The target was the SSB domain of single-stranded DNA-binding protein from Bordetella bronchiseptica.

Target sequence (residues named without a prefix): VNKVILVGNLGRDPEVRYSPDGAAICNVSIATTSQWKDKASGERREETEWHRVVMYNRLAEIAGEYLKKGRSVYIEGRLKTRKWQDKDTGADRYSTEIVADQMQMLG

Starting antibody Fv (heavy chain H: and light chain L:, each numbered sequentially): VH: EVQLVQSGAEVKKPGASVKVSCKASGYTFKDYEMHWVRQAPGQGLEWIGGILVIFGLTKYRQKFQGRVTMTADTSTSTVYMELSSLRSEDTAVYYCARTIDGDLNKPGVYAMDVWGQGTLVTVSS VL: DVQVTQSPSSLSASVGDRVTITCRSSQSLYAEDRRYFLSWYLHKPGKAPQLLIYEVSKRASGVPDRFSGSGSGTDFTLTISSLQPEDFATYYCMQQSVSTATFGQGTKVEIK

Modelled complex:
Amino acid sequence: VNKVILVGNLGRDPEVRYSPDGAAICNVSIATTSQWKDKASGERREETEWHRVVMYNRLAEIAGEYLKKGRSVYIEGRLKTRKWQDKDTGADRYSTEIVADQMQMLG
Amino acid sequence: EVQLVQSGAEVKKPGASVKVSCKASGYTFKDYEMHWVRQAPGQGLEWIGGILVIFGLTKYRQKFQGRVTMTADTSTSTVYMELSSLRSEDTAVYYCARTIDGDLNKPGVYAMDVWGQGTLVTVSS
Amino acid sequence: DVQVTQSPSSLSASVGDRVTITCRSSQSLYAEDRRYFLSWYLHKPGKAPQLLIYEVSKRASGVPDRFSGSGSGTDFTLTISSLQPEDFATYYCMQQSVSTATFGQGTKVEIK
Repeated sequence: VNKVILVGNLGRDPEVRYSPDGAAICNVSIATTSQWKDKASGERREETEWHRVVMYNRLAEIAGEYLKKGRSVYIEGRLKTRKWQDKDTGADRYSTEIVADQMQMLG
Repeated sequence: EVQLVQSGAEVKKPGASVKVSCKASGYTFKDYEMHWVRQAPGQGLEWIGGILVIFGLTKYRQKFQGRVTMTADTSTSTVYMELSSLRSEDTAVYYCARTIDGDLNKPGVYAMDVWGQGTLVTVSS
Repeated sequence: DVQVTQSPSSLSASVGDRVTITCRSSQSLYAEDRRYFLSWYLHKPGKAPQLLIYEVSKRASGVPDRFSGSGSGTDFTLTISSLQPEDFATYYCMQQSVSTATFGQGTKVEIK
């Protein structure tokens, strides 16, 4: 099973671009923040993780029109890792994204 | 069978509001957008706006901003359009219509393939 | 709002004639996202509109082969290759952006 569920906030306004065949592509960064108490110190701790989320077609159009920086969203999707080459070094690089198939605006 | 059934004709006075219902059947209601179009006597078709049911988001033609509200009730598969501050120019047949495709993996096309029967709203003093 | 103009406003034709209706936008809908969001509808008195063509040239389900759409940029065309008695109606194009839609003023086709 390859399933991702996120509840988090947009780090910036969405960017929408179009493929050569006219399909919309929307990329967003979603922040999730974990909070816990440190067992040893009793202090409250916080950690933020950033997720690369891509949406396609109608979902991308809706995201581009209605989402804004800071907006809280629910995302369902799957992990997809793509390989690319660093232009300067020629080394293989890997980027992991979440391909969304559902989105809900929270609020 | 996909059907859209609208509420009956209404007669209203200027300044009043009207709320037209559109009950859907035969498909997964919240997957599709529902749009509203009207035709005044002797005039052409006019797009009013639409509701993205699954998201509860609305989009209105600018001339209707502030006077129109579209809502959806997923428990009854019904969309409502309310138009306030009615004028004689709002006399028209009002149609609801479903967009041709409910697939979020495809481009958003507002082509309307299934239409309600229409609701006559008459505004007269 | 974008203005959409159909041409002609009305026409009379005989059964079997080739009929051409043009739809022109005051601004290119294509300029912002490079997609054509255009559909054609048939509307008869006392009935709901009927979708004929969407995405410029795609025929809706159940629509006869005599109906075809074409065009690009600001200029789009609906063609009826051989007019039938049931084709008496008013025809509308609708141009759509991501956020809005606009109907043309309509073209009345009268069969003689």

All structures and binding outcomes described here were computed by a prediction model, not measured.

## Variant 1

H:Asn105→Tyr + L:Arg35→Thr left predicted binding unchanged, and the starting design remained the current lead. H:Tyr105 kept the backbone hydrogen bond to Asn57 and also reached Asp101. L:Thr35 gave up the arginine's salt bridge with Glu61 and its contacts with Gly22, but formed hydrogen bonds to Tyr18. These changes may have offset one another.

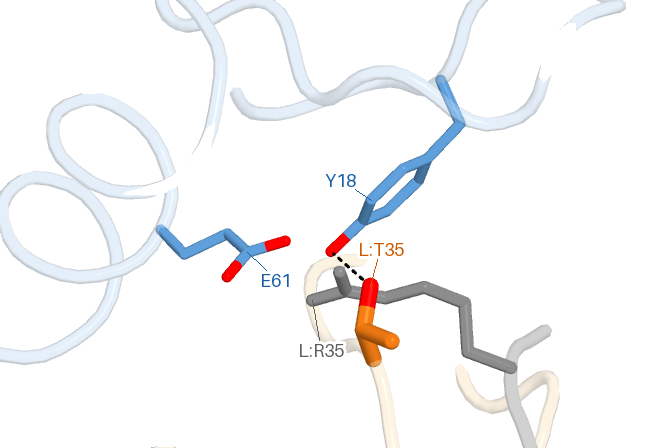
L:Arg35→Thr near Tyr18 and Glu61, with the old binder overlaid on the new pose, the old side chain in gray, the new one in orange and target residues in blue. Each close-up shows one of several predicted models, with close polar atoms joined by dashes; the discussion ignores those that don't recur across predictions.

## Variant 2

H:Phe55→Met + H:Thr58→Val + H:Asn105→Gln gave neither a predicted gain nor a loss. Methionine lay against Ile62 and Met103 as phenylalanine had, suggesting that this hydrophobic patch did not require a ring. H:Val58 lost the backbone hydrogen bond to Tyr66, while H:Gln105 kept its link to Asn57 and added a hydrogen bond to the backbone of Asp101.

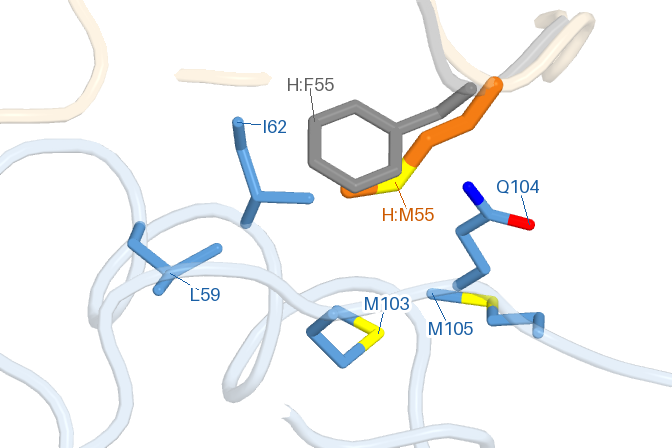
H:Phe55→Met with Leu59, Ile62, Met103, Gln104 and Met105 of the target.

## Variant 3

H:Phe55→Tyr was predicted to strengthen binding, and this variant became the current lead. The ring, in CDR-H2, stayed against Ile62 and Met103, and the side chain now also touched Gln104 and formed a hydrogen bond to the backbone of Met103. Tyrosine can cover a nonpolar patch while offering its hydroxyl to an exposed backbone group. That added bond plausibly explained the gain in this particular background.

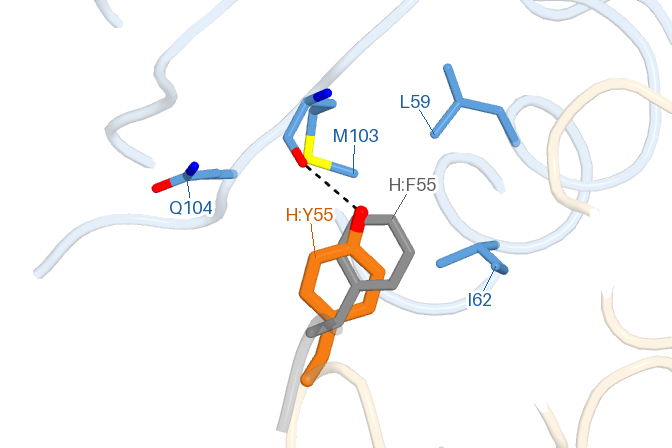
H:Phe55→Tyr among Leu59, Ile62, Met103 and Gln104.

## Variant 4

With L:Arg34→Lys, predicted binding stayed level with the current lead. Both side chains formed a salt bridge from CDR-L1 to Glu65, so a positive charge on a long, flexible chain appeared sufficient, whether it came from a guanidinium group or an amine.

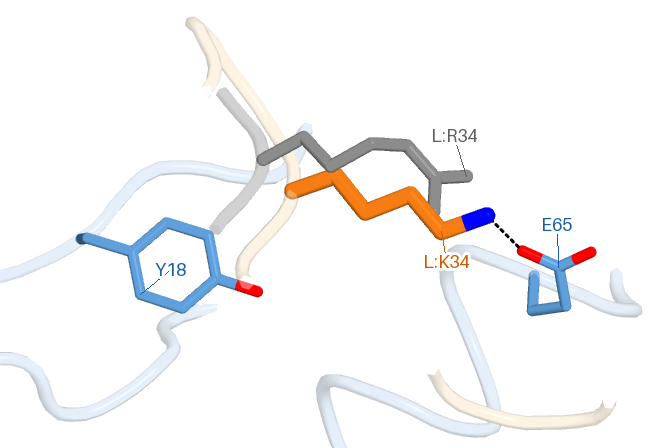
L:Arg34→Lys beside Tyr18 and Glu65.

## Variant 5

L:Glu32→Tyr had no appreciable effect on predicted binding. This CDR-L1 residue paired with Tyr18 through a hydrogen bond between backbones, which survived the change of side chain. The new ring also rested on Arg17, apparently to little benefit.

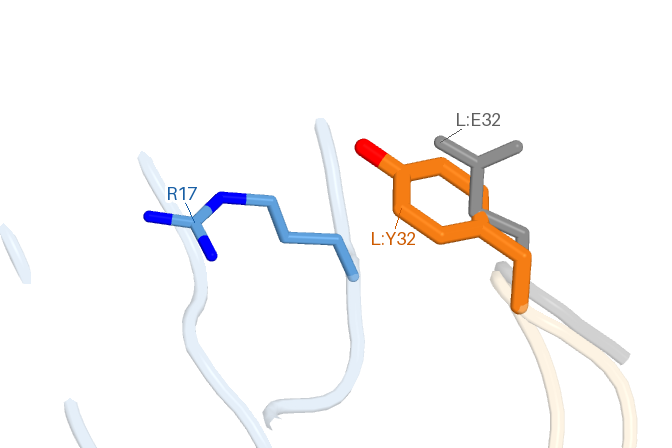
L:Glu32→Tyr next to Arg17.

## Variant 6

H:Leu52→Ile + H:Pro107→Lys + L:Asp33→Asn produced a predicted gain, and all three substitutions were carried forward. The largest change in contacts was in CDR-H3. Proline had sat against Asn57, whereas H:Lys107 lay along Asp21, Gly22 and Ala23 and hydrogen-bonded to the backbone of Asp21. H:Ile52 covered Ile62 and Tyr66 as leucine had, and L:Asn33 only grazed Val16 and Tyr18, like the aspartate before it. Nearby, L:Arg35 gained a backbone hydrogen bond to Tyr18. A long basic side chain suits the surroundings of an aspartate, but the gain could not be assigned to any one substitution.

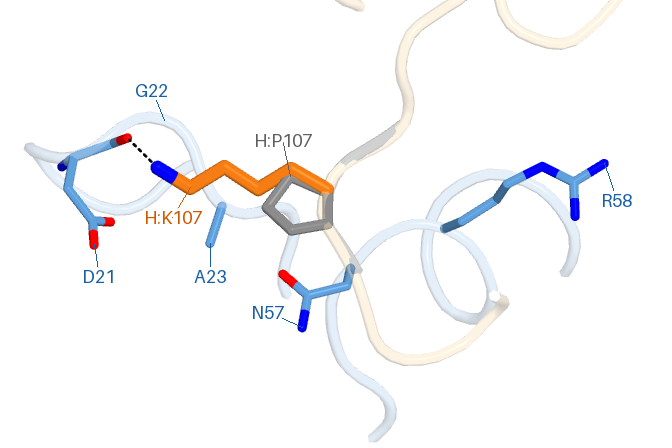
H:Pro107→Lys with Asp21, Gly22, Ala23, Asn57 and Arg58.

## Variant 7

The reversion H:Tyr55→Phe left predicted binding essentially the same, and the current lead kept its tyrosine. Phenylalanine still met Ile62 and Met103 but could not hydrogen-bond to the Met103 backbone. The advantage of the hydroxyl in variant 3 therefore seemed to depend on the rest of the interface.

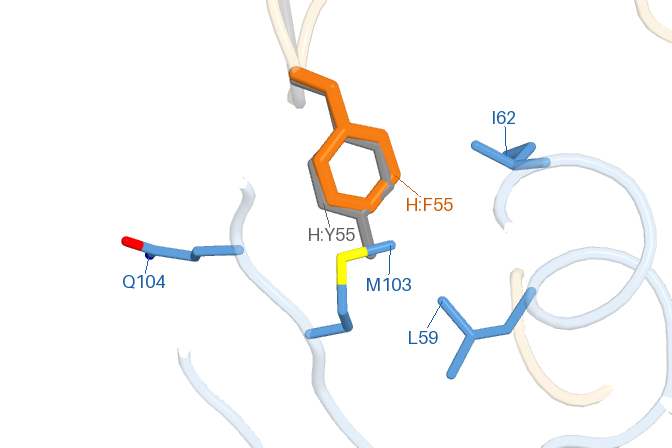
H:Tyr55→Phe among Leu59, Ile62, Met103 and Gln104.

## Variant 8

H:Gly108→Ala + L:Asn33→Asp was predicted to weaken binding slightly and was not kept. Both positions had only marginal contact before and after, the heavy-chain residue near Glu61 and the light-chain residue near Val16 and Tyr18. Elsewhere, H:Tyr110 traded contact with Glu61 for Arg58, and H:Lys107 gained a salt bridge with Asp21. The contacts offered no clear explanation for the small loss.

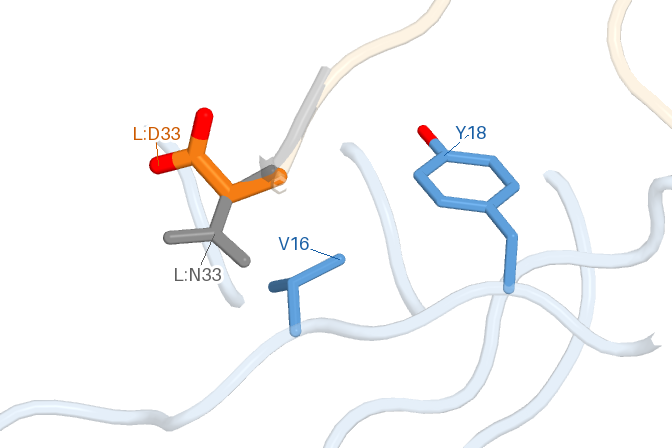
L:Asn33→Asp near Val16 and Tyr18.

## Variant 9

H:Glu33→Asp + H:Asp103→Glu was predicted to stabilize the complex, and the pair entered the current lead. In CDR-H1, H:Asp33 preserved the salt bridge with Arg58 without the additional packing that the longer glutamate had made. In CDR-H3, H:Glu103 stayed at the fringe of Arg58, as aspartate had. H:Lys107 also gained a salt bridge with Asp21. Both substitutions conserved charge, so a better fit of the acids around Arg58 was one possible reason, although neither was tested alone and the contacts did not settle the matter.

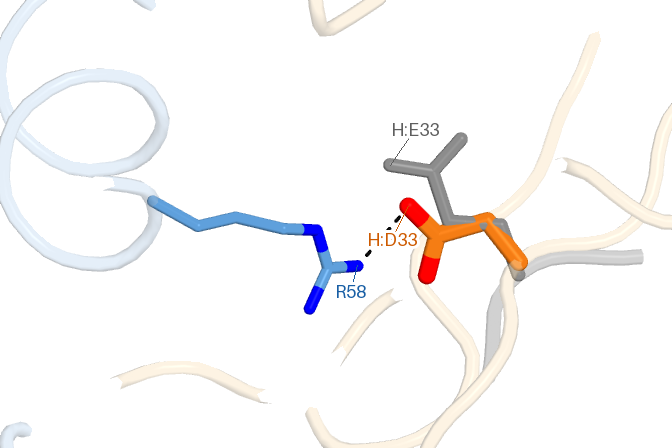
H:Glu33→Asp facing Arg58.

## Variant 10

For H:Leu104→Ile + L:Glu32→Gly, predicted binding was unchanged. H:Leu104 had formed backbone-to-backbone hydrogen bonds with Arg58 and Leu59 and had also rested against Leu59. Isoleucine kept only the bond to Leu59, so part of this CDR-H3 contact appeared dispensable. L:Glu32 was by now peripheral to Val16, Arg17 and Tyr18, and glycine was equally so.

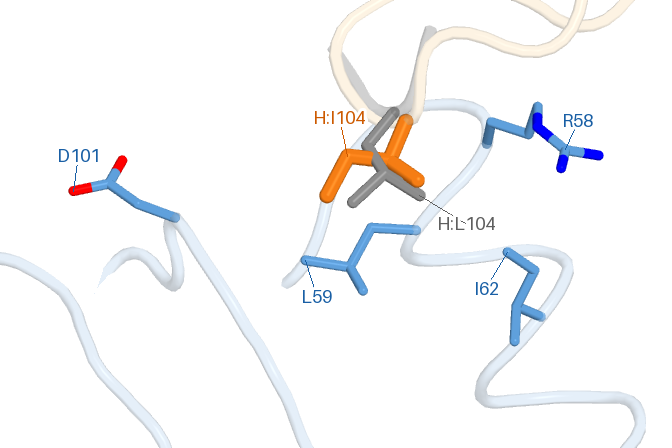
H:Leu104→Ile with Arg58, Leu59, Ile62 and Asp101.

## Variant 11

L:Glu32→Gly + L:Asn33→Ser + L:Arg34→Lys made no real difference to predicted binding. The first two positions hardly engaged the target stretch from Val16 to Tyr18 with either the old or the new residues, and L:Lys34 maintained the salt bridge with Glu65. This part of CDR-L1 seemed to accept smaller residues where there was little contact to lose.

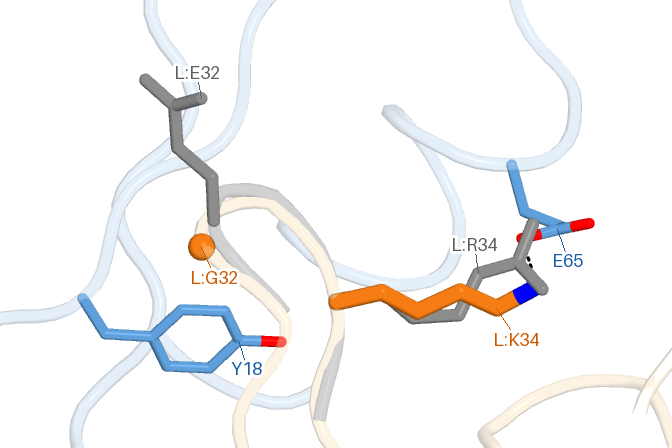
L:Glu32→Gly and L:Arg34→Lys with Tyr18 and Glu65.

## Variant 12

H:Leu57→Ala + L:Arg34→Lys was predicted neither to stabilize nor to destabilize the complex. Despite its size, H:Ala57 still touched Tyr66 and Met105, and its CDR-H2 neighbor H:Tyr55 picked up contact with Met105, perhaps compensating for the missing bulk. L:Lys34 again paired with Glu65.

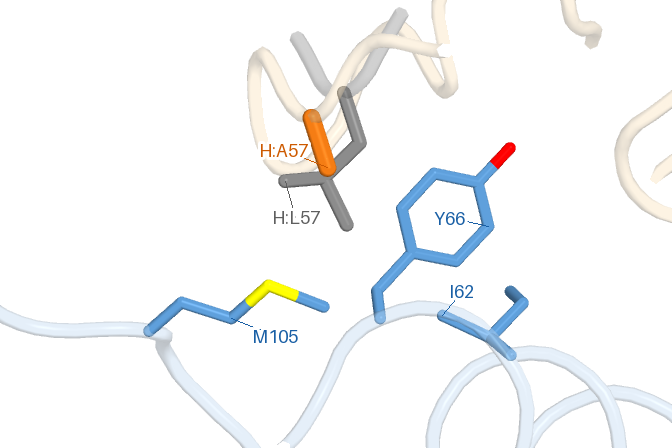
H:Leu57→Ala beside Ile62, Tyr66 and Met105.

## Variant 13

H:Ile52→Val + H:Gly102→Asn + H:Asn105→Tyr matched the current lead in predicted binding and was not adopted. Valine still reached Ile62 and Tyr66. H:Asn102 retained glycine's backbone hydrogen bond to Arg58 and added a side-chain bond and packing there, while H:Leu104 lost its packing against Leu59. H:Tyr105 held Asn57 through its backbone just as asparagine had, which may be why the side chain at that position mattered so little.

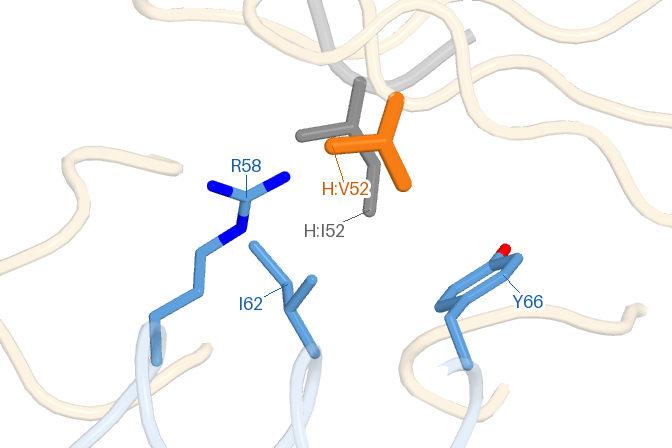
H:Ile52→Val with Arg58, Ile62 and Tyr66.

## Variant 14

The double reversion H:Tyr55→Phe + H:Lys107→Pro brought no clear change in predicted binding. Phenylalanine stayed on Leu59, Ile62 and Met103 but lost Gln104 and the hydrogen bond to the Met103 backbone. Proline returned to Asn57, giving up Gly22, Ala23 and all of lysine's interactions with Asp21. Meanwhile, H:Asp101 formed a salt bridge with Arg58, which may have compensated. Although tyrosine and lysine had each arrived in an improved variant, neither appeared essential here.

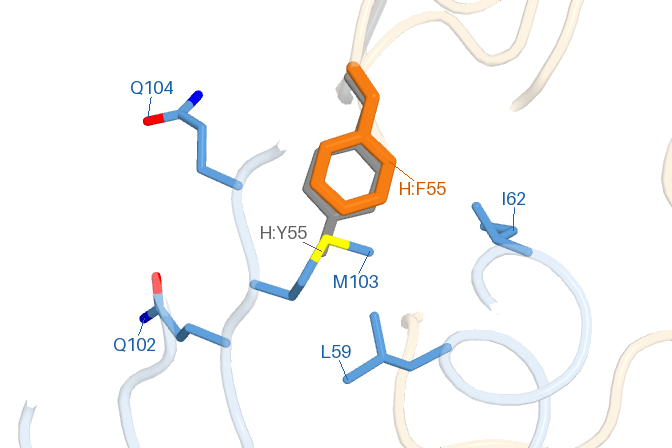
H:Tyr55→Phe with Leu59, Ile62, Gln102, Met103 and Gln104.

## Variant 15

H:Asp33→Phe + L:Arg35→Val caused a large predicted loss. H:Phe33 lay against Arg58 and Ile62 but could not replace the salt bridge with Arg58. L:Val35 had no persistent contact with the target, whereas arginine had rested on Tyr18 and bonded to it through its backbone. In CDR-H3, H:Gly102 also lost its hydrogen bond to Arg58. Replacing an acidic partner of Arg58 with a bulky, uncharged ring was a plausible cause. So was losing the Tyr18 contact, which threonine had preserved in variant 1, and the two effects could not be separated.

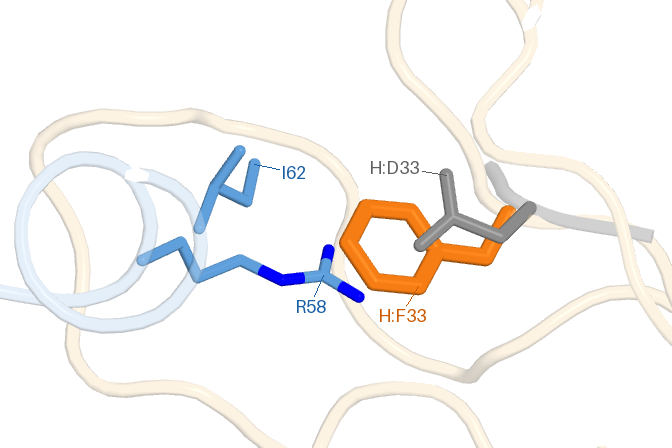
H:Asp33→Phe near Arg58 and Ile62.

## Variant 16

L:Arg34→Lys, tested alone on the current lead, was again neutral for predicted binding. The salt bridge with Glu65 persisted, and H:Tyr110 gained a hydrogen bond to Arg58. As in variant 4, the two basic residues appeared interchangeable, and arginine was retained.

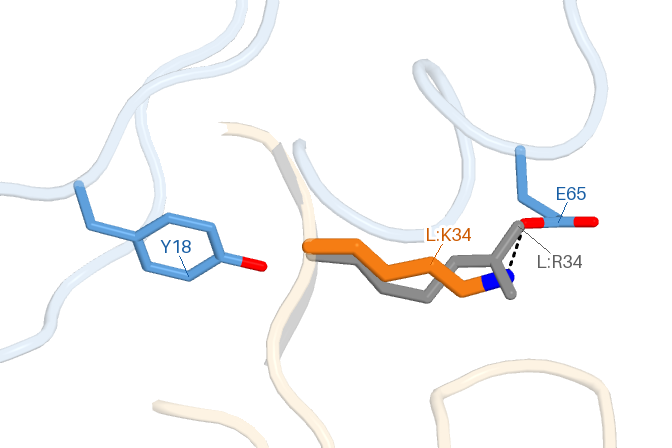
L:Arg34→Lys with Tyr18 and Glu65 of the target.

## Variant 17

With H:Leu57→Val + H:Gly102→Tyr + H:Leu104→Tyr, predicted binding was sharply reduced. H:Val57 kept leucine's contacts with Tyr66 and Met105, but neither new tyrosine made lasting contact with the target. The backbone hydrogen bonds from those positions to Arg58 and Leu59 disappeared, along with those from H:Asn105 to Asn57 and from H:Lys106 to Arg58. One or both large rings probably prevented CDR-H3 from seating against the target. The earlier tolerance of H:Ala57, H:Asn102 and H:Ile104 fitted that reading, although none of the three new substitutions was tested alone.

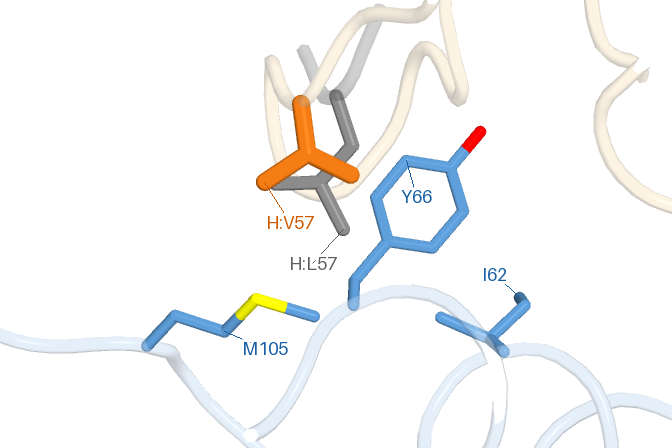
H:Leu57→Val beside Ile62, Tyr66 and Met105.

## Variant 18

H:Tyr55→Phe + L:Arg34→Lys left predicted binding about where it was. Phenylalanine retained only Ile62 among tyrosine's partners, and lysine kept the salt bridge with Glu65. As in variant 14, H:Asp101 formed a salt bridge with Arg58, possibly offsetting the reduced CDR-H2 contact.

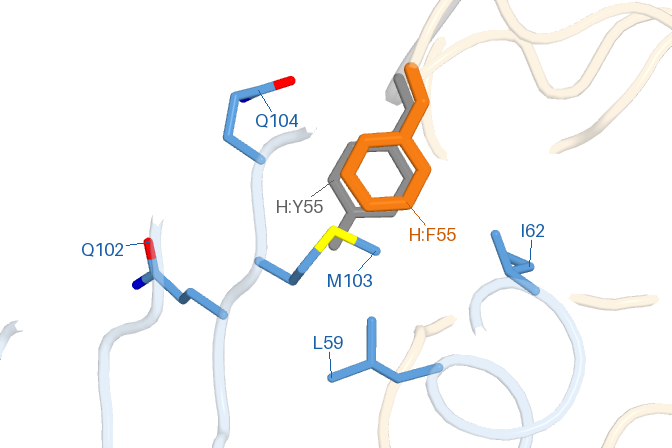
H:Tyr55→Phe near Leu59, Ile62, Gln102, Met103 and Gln104.

## Variant 19

H:Lys106→Asn + L:Arg34→Phe + L:Val98→Tyr was predicted to destabilize the complex substantially. H:Asn106 preserved the backbone pairing with Arg58. L:Phe34 lost the salt bridge with Glu65 and merely brushed Tyr18. In CDR-L3, L:Tyr98 stayed against Glu61 and Glu65 and hydrogen-bonded to the latter, but lost valine's contact with Ile62. Elsewhere, H:Lys59 came away from Tyr66, and H:Lys107 lost its salt bridge with Asp21. Removing the positive charge opposite Glu65 may have contributed, as may crowding by the larger residue in CDR-L3, but no single cause was isolated.

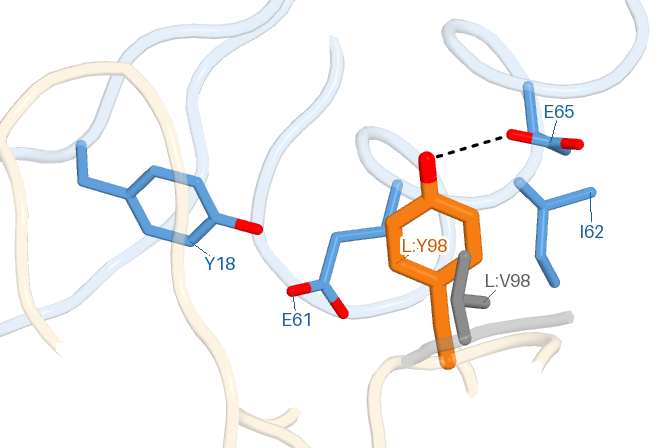
L:Val98→Tyr with Tyr18, Glu61, Ile62 and Glu65.

## Final design

The best design overall was variant 9, with a large predicted gain over the start. It carried H:Glu33→Asp + H:Leu52→Ile + H:Phe55→Tyr + H:Asp103→Glu + H:Pro107→Lys + L:Asp33→Asn.

Final sequence: VH: EVQLVQSGAEVKKPGASVKVSCKASGYTFKDYDMHWVRQAPGQGLEWIGGIIVIYGLTKYRQKFQGRVTMTADTSTSTVYMELSSLRSEDTAVYYCARTIDGELNKKGVYAMDVWGQGTLVTVSS VL: DVQVTQSPSSLSASVGDRVTITCRSSQSLYAENRRYFLSWYLHKPGKAPQLLIYEVSKRASGVPDRFSGSGSGTDFTLTISSLQPEDFATYYCMQQSVSTATFGQGTKVEIK

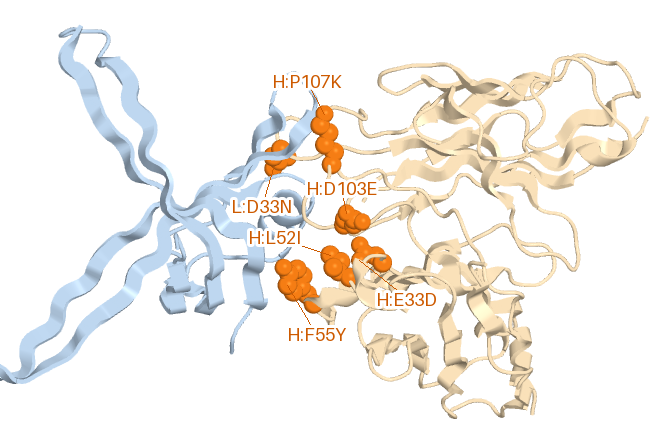
The whole final complex, with the target in pale blue, the binder in pale orange and the side chains that differ from the start as orange spheres.

## What the predictions favored

The modelled interface centered on the target's helical stretch from Arg58 to Tyr66, where the predictions favored complementary charges. Arg58 was met by an acid, H:Asp33 in the best design, and Glu65 by H:Lys59 and L:Arg34, with L:Lys34 serving equally well.

The nonpolar surface of Leu59, Ile62, Tyr66, Met103 and Met105 suited hydrophobic side chains, supplied by H:Ile52, H:Tyr55, H:Leu57 and L:Val98. The CDR-H2 positions allowed some variation in size, and the hydroxyl of H:Tyr55 helped in one background but was dispensable in later ones.

CDR-H3 held Asn57, Arg58 and Leu59 mainly through its backbone, so the preferred side chains appeared to be those that let the loop lie close: H:Gly102 or H:Asn102, and H:Leu104 or H:Ile104. H:Asn105, H:Lys107 and the peripheral L:Glu32 could be replaced with little predicted effect.

The large predicted losses all came from combined substitutions that included new aromatic residues, so individual causes remained uncertain. Together they argued against replacing the charged partners of Arg58 and Glu65 with rings, against giving up the contact between L:Arg35 and Tyr18, and against bulky aromatics in place of H:Gly102, H:Leu104 or L:Val98.